The target is a GIY-YIG nuclease family protein from Halobacteria.

Target sequence: MSLEWSEPYRLAERLDADPPDTGVYRIWYEEQDSTLAYIGESSNIPSRLYNHEQTFGEQGLFAYAERGDLDASHKRQEIETDLIGAYYIETKQAPLAQFGHTDRVPP

Starting binder: NELKEKLEEYLEKLDELRIIATSKDASKKAKKEAVKEMLEIYEKLKKLIGFDDDLALEAFEEAKQNPGSFEHLKFFDAVLRAAVKIILSQ

A model of the two together, with the target as the first chain:
């Protein structure tokens, strides 16, 4: 299954991006564009991005992939899980803020 | 072919258990039982595919110290699931 990722947008400019309600998204810092900070799913992406702006700040960028066909949260969570796992296999690290305690715990 | 069918069966069962383990509506008892079954399936899956990622295996051992909580399994679940799916795609 492939996802159609949007162009990058700043979290502060999320309204201009007009993100869909339902799908998956990824967040990174502009100065660390080779490293993801977070991967998520939602049936209300605009609301989640509003909250994420507070966490990631003005340097936060995001892209989304619409999956309006997936109403059930567990189906979106499966995609989210797969994205996190694939990212780990490719980069040997989890997204920086994905597992809270992981960001703060030594190796 | 038989391996792939078995892997698919285990992934389907894990998906069903994850729904219970992460549900806001399920009882604490049901969540703990789901996580316990997931741990058993993880043991079988990692042996079937020869899973050997050191960091993920460390997370798995730590998660076994908290058997009633899926939060501690999330990382291992993501990595093991991805590894199994790579094998299924071959």

Every structure and binding outcome here is a computed prediction, and none has been measured.

## Round 1: A82N

We begin with A82N, in the binder's fourth helix, and the predicted binding outlook is strongly negative. The alanine rests against target G85, while the asparagine variant cannot be placed reliably on the target. A glycine lets a neighboring helix come very close, probably leaving too little room for a larger, polar side chain.

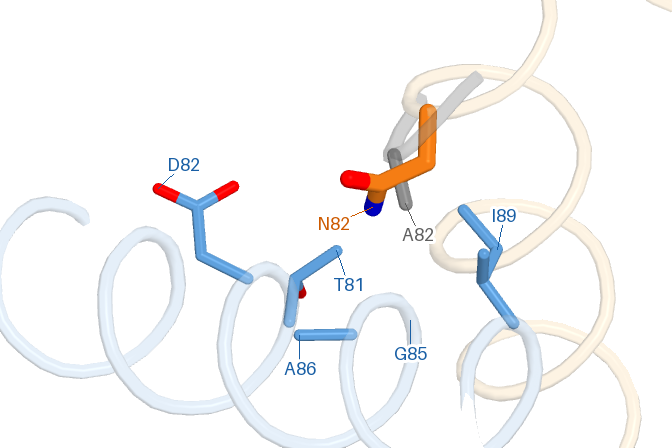
A82N near target G85 and I89, with the old side chain gray, the new one orange and target residues blue. These views use one predicted model apiece and draw its polar contacts as dashes; the description keeps to bonds found in a majority of the models.

## Round 2: A83L and K85R

Next comes the A83L and K85R variant, again in helix 4, with predicted binding weaker than the incumbent's. Leucine reaches target I89, where alanine had no steady contact. Arginine keeps the lysine's salt bridge to target D82 but loses its packing there, and binder R81 loses its own bridge to D82. Disturbing this charged cluster may outweigh the new hydrophobic contact.

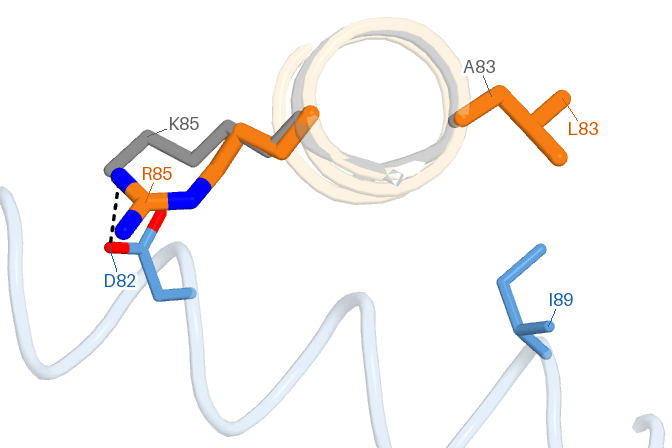
K85R and A83L with target D82 and I89.

## Round 3: V79K

Once V79K enters helix 4, the binder is predicted to be much weaker. Valine sits against the ring of target Y88, and with lysine no dependable complex emerges. A long, charged side chain is presumably a poor fit for this snug hydrophobic spot.

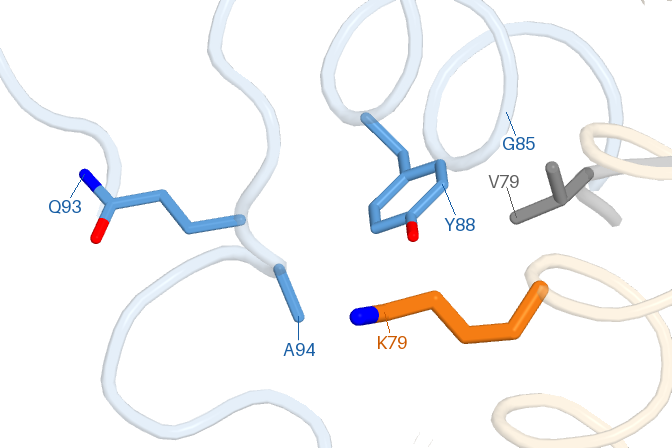
V79K near target G85, Y88 and A94.

## Round 4: F75M and I86Q

For F75M with I86Q, both in helix 4, the computed outlook is strongly negative. In the incumbent, F75 lies against target Y88 and F99, and I86 against target I89. The variant's placement is uncertain. It gives up an aromatic ring and a hydrophobic branch together, so we cannot yet separate their effects.

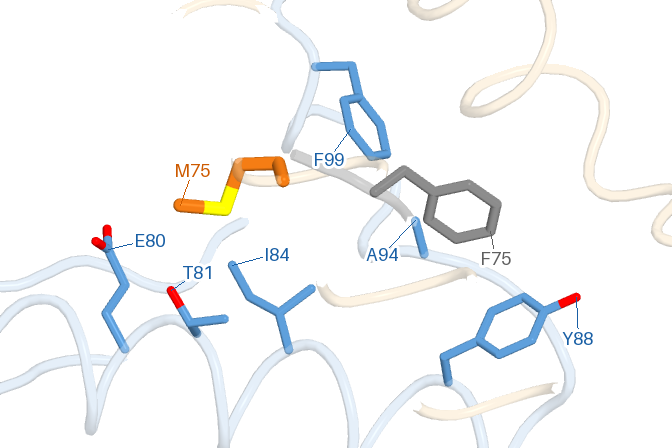
F75M among target I84, Y88, A94 and F99.

## Round 5: A56G

The A56G variant, in helix 3, is expected to bind more weakly than the incumbent. Alanine only grazes target Y88, and glycine has no steady contact. The binder shifts: its K74 pairs with target E80 and its F75 reaches target I84 and A94, but its R81 loses the bridge to target D82. Glycine may loosen the helix.

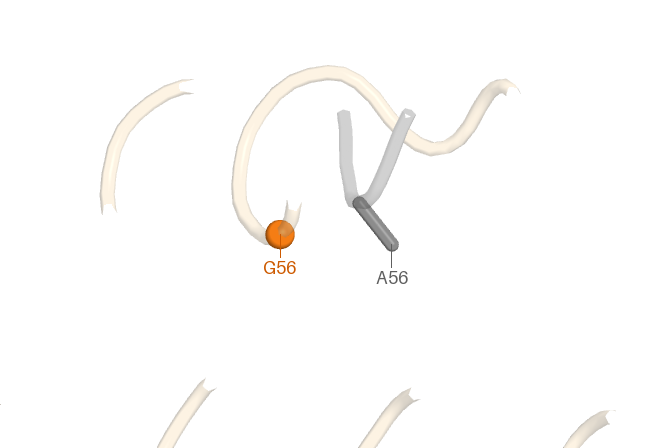
A56G, with no target residue near enough to be drawn.

## Round 6: F75L and A82G

With F75L and A82G in helix 4, the binder becomes weaker in the prediction. Leucine keeps target F99 but lets go of Y88. Glycine loses the alanine's fit against target G85 and merely brushes I89, and the binder moves. Both edits shrink nonpolar side chains, so either could leave the interface underfilled.

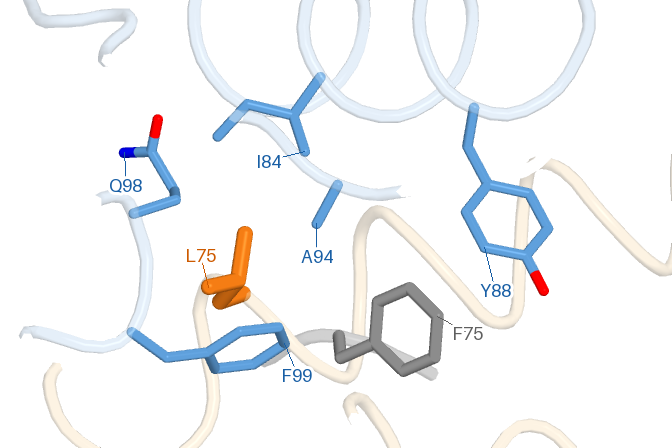
F75L with target I84, Y88, A94 and F99.

## Round 7: L55M and H72D

L55M in helix 3 comes with H72D in helix 4, and the predicted outlook is positive. Methionine keeps the leucine's contact with target Y88 and extends to P106, as a longer, more flexible chain can. Neither histidine nor aspartate at binder position 72 touches the target steadily. Methionine offers the visible explanation, though neither edit is tested alone. Both are carried forward in the new incumbent.

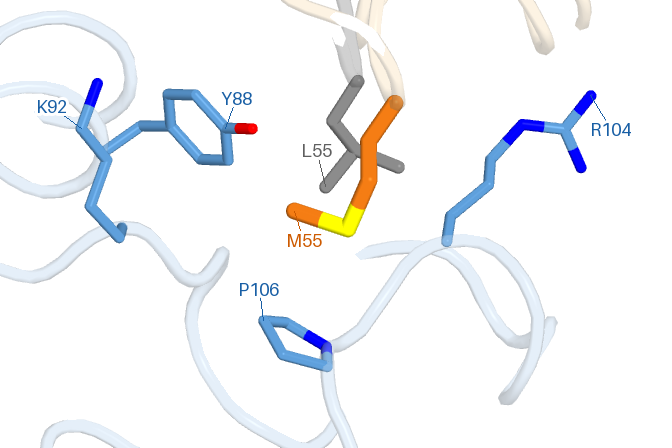
L55M with target Y88, R104 and P106.

## Round 8: F76M and V79I

The variant carrying F76M and V79I, in helix 4, has far weaker predicted binding than the incumbent. F76 has no steady target contact, whereas V79 meets target Y88. After the edits, the binder finds no convincing position. The cause could lie in its own packing, at the interface, or both.

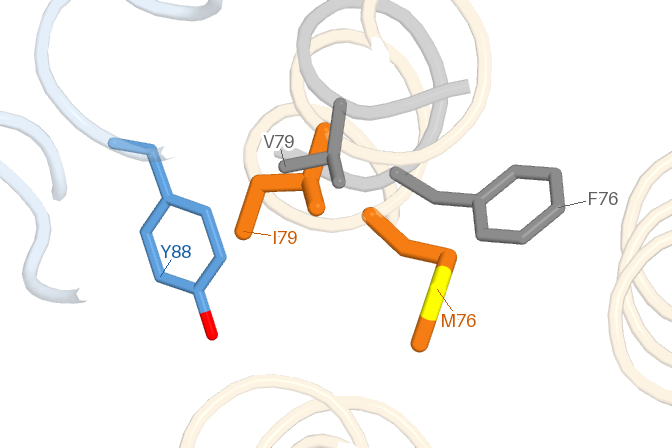
V79I and F76M with target Y88.

## Round 9: V79I

Once V79I is introduced alone, the binder is predicted to be much weaker. Isoleucine keeps target Y88 and adds F99, but the binder shifts. Despite new contacts elsewhere, its M55 leaves target Y88 and its I19 leaves target H74. Taken with the lysine result, this suggests that position 79 has little room for anything beyond valine.

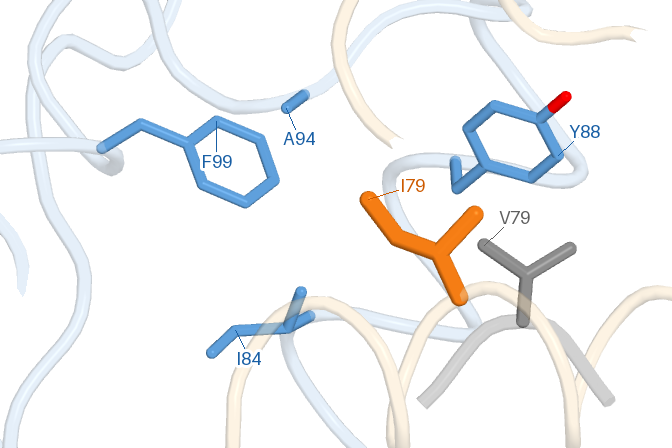
V79I among target I84, Y88, A94 and F99.

## Round 10: A59Y and R81F

For A59Y in helix 3 and R81F in helix 4, the modelled outlook is strongly negative. Alanine skims target R104, and arginine forms a salt bridge with target D82. With two aromatic rings in their place, no reliable arrangement appears. Phenylalanine cannot replace the charge pairing, and tyrosine may crowd the target's loop.

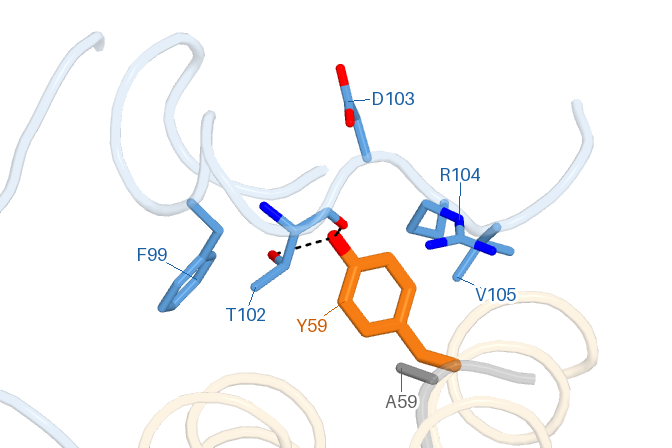
A59Y beside target F99, D103 and R104.

## Round 11: A59L and A78Q

The A59L and A78Q variant, spanning helices 3 and 4, is expected to bind far more weakly than the incumbent. A59 lies at the edge of target R104, while A78 sits against target I84. The variant's docking is unresolved. Glutamine may be too large and polar for that close hydrophobic contact, though leucine could share the blame.

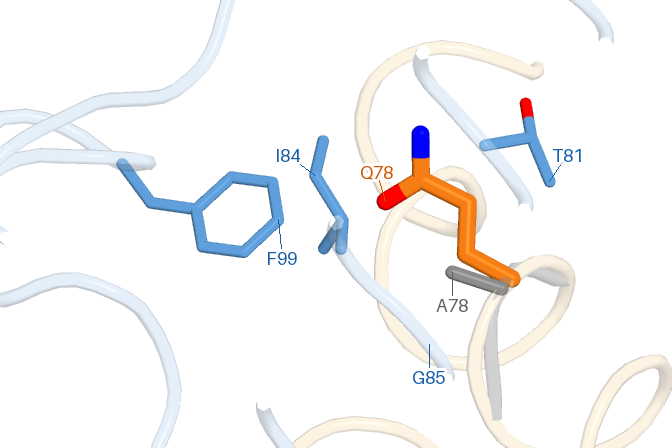
A78Q near target T81, I84 and G85.

## Round 12: D77Y

With D77Y in helix 4, the binder becomes weaker in the prediction. Aspartate hardly reaches target T81, whereas tyrosine lies against it, and binder R81 gains a salt bridge to target E78. These look like gains, so the contacts do not explain the result.

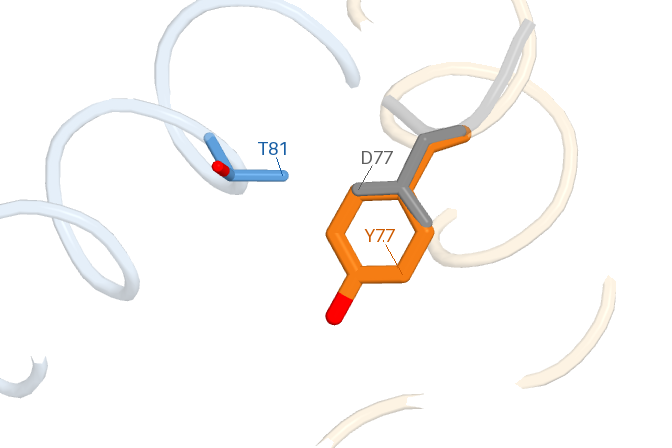
D77Y beside target T81.

## Round 13: I19V and A59F

I19V in helix 1 joins A59F in helix 3, and the computed outlook is negative. Valine retains the isoleucine's contact with target H74. Phenylalanine turns a glancing contact with target R104 into packing against R104 and P106, and binder E58 gains a bridge to R104. The closer engagement with this target segment brings no net benefit, for reasons the contacts leave open.

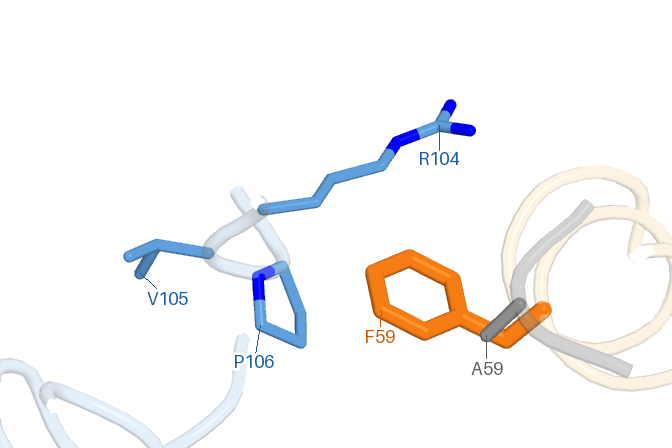
A59F with target R104, V105 and P106.

## Round 14: D15A

The D15A variant, in helix 1, has weaker predicted binding than the incumbent. Aspartate sits near target E78, another negative charge, and alanine makes no steady contact. Removing a repulsion would ordinarily help, so this outcome remains unexplained.

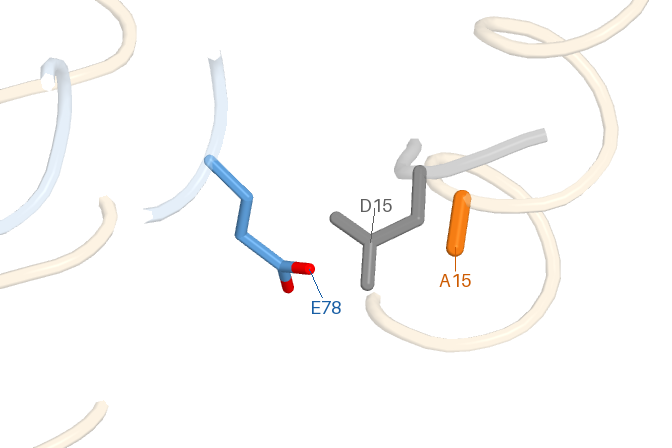
D15A near target E78.

## Round 15: R81K

Once R81K is introduced in helix 4, the binder is predicted to be much weaker. Arginine bridges to target D82. Lysine keeps that bridge, adds another to target E78 and hydrogen-bonds to target T81. Nothing in these contacts accounts for so large a drop.

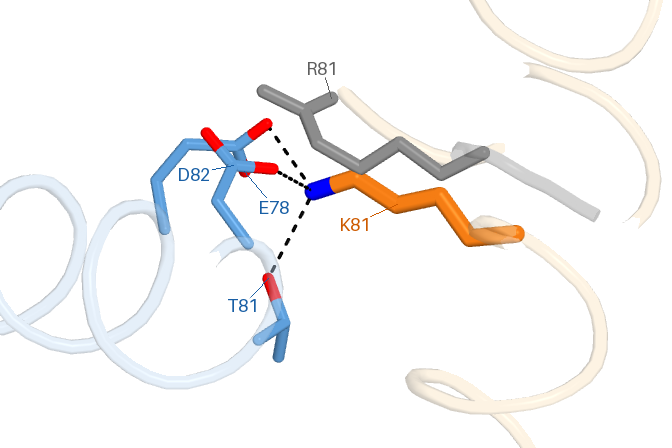
R81K with target E78, T81 and D82.

## Round 16: T22L

For T22L, in helix 1, the predicted outlook is about neutral. Threonine hydrogen-bonds to target Q77, while leucine, lacking a hydroxyl, only brushes it. That bond apparently contributes little, and the incumbent stays, with its threonine.

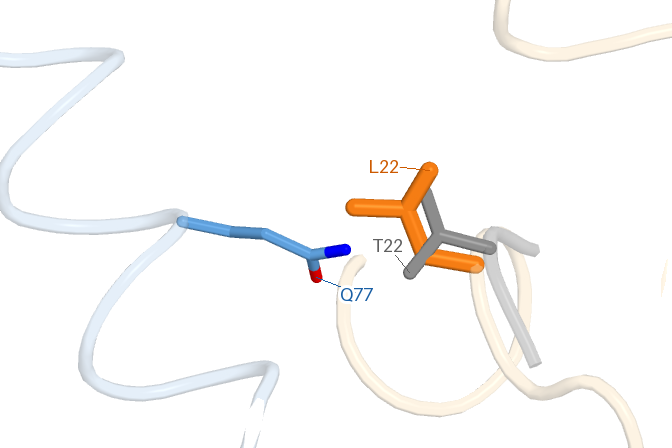
T22L beside target Q77.

## Round 17: D77Y and R81K

The variant combining D77Y and R81K, one turn apart on helix 4, has stronger predicted binding than the incumbent. Tyrosine settles against target T81, which aspartate scarcely reached, and lysine preserves the arginine's bridge to target D82.

The binder also shifts. Its M55 and A59 meet target F99 as its K74 leaves that residue, its R18 hydrogen-bonds to the backbone of target H74, and its D15 moves away from target E78. Each edit was unfavorable alone, so the gain belongs to the pair, perhaps through this new seating. Both are carried forward.

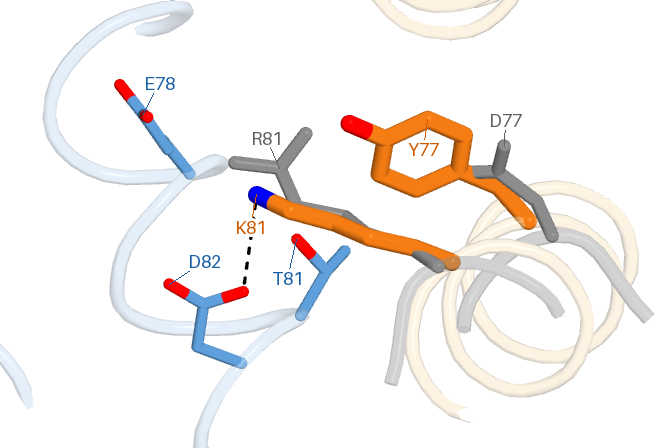
R81K and D77Y with target E78, T81 and D82.

## Round 18: I86Q

With I86Q, near the end of helix 4, the binder becomes tighter in the prediction, and the edit is kept. Glutamine touches target I89 just as isoleucine did, and binder D15 returns to the vicinity of target E78. Neither observation explains the gain, although a polar tip may suit the rim of an interface. The result casts suspicion on F75M in round 4, but the surrounding sequence has since changed.

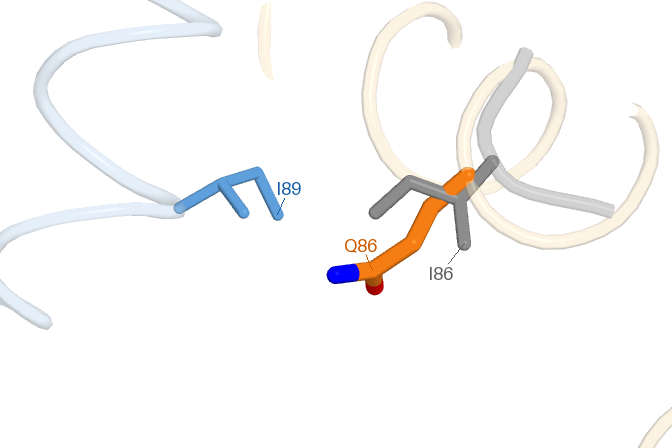
I86Q beside target I89.

## What the target asks of a binder

The best design carries L55M, H72D, D77Y, R81K and I86Q. It is predicted to bind far better than the starting design, with a confidently modelled interface.

Final binder: NELKEKLEEYLEKLDELRIIATSKDASKKAKKEAVKEMLEIYEKLKKLIGFDDDMALEAFEEAKQNPGSFEDLKFFYAVLKAAVKQILSQ

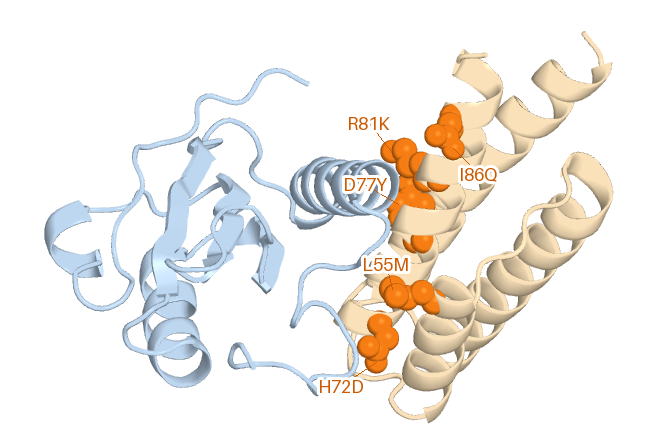
The final complex, with the target pale blue, the binder pale orange and the side chains that differ from the start as orange spheres.

The predictions favor a closely fitted hydrophobic center. Binder F75 lays an aromatic ring against target I84, Y88, A94 and F99, and flexible M55 shares the last three. Binder V79 meets target Y88, which also hydrogen-bonds to binder D53. Small alanines at binder positions 78 and 82 allow a close approach to the target helix around I84 and G85, while another at 59 meets target F99.

Around that center, the predictions favor positive charges facing the target's acids: binder K74 at target E80, K81 at E78 and D82, and K85 at D82. Lysine at binder position 81 is favored only in company with Y77, which covers target T81. Binder Q86 suits the contact with target I89, and helix 1 adds contacts from binder R18 and I19 around target H74.

The predictions discourage enlarging binder V79 or A82, placing glycine at 56, and removing D15 merely because its charge looks mismatched. Variants that enlarge binder A59 or A78, or replace F75, also fare worse, though always alongside a second edit. Extra contacts alone are a poor guide here, and neighboring edits are best judged together as well as apart.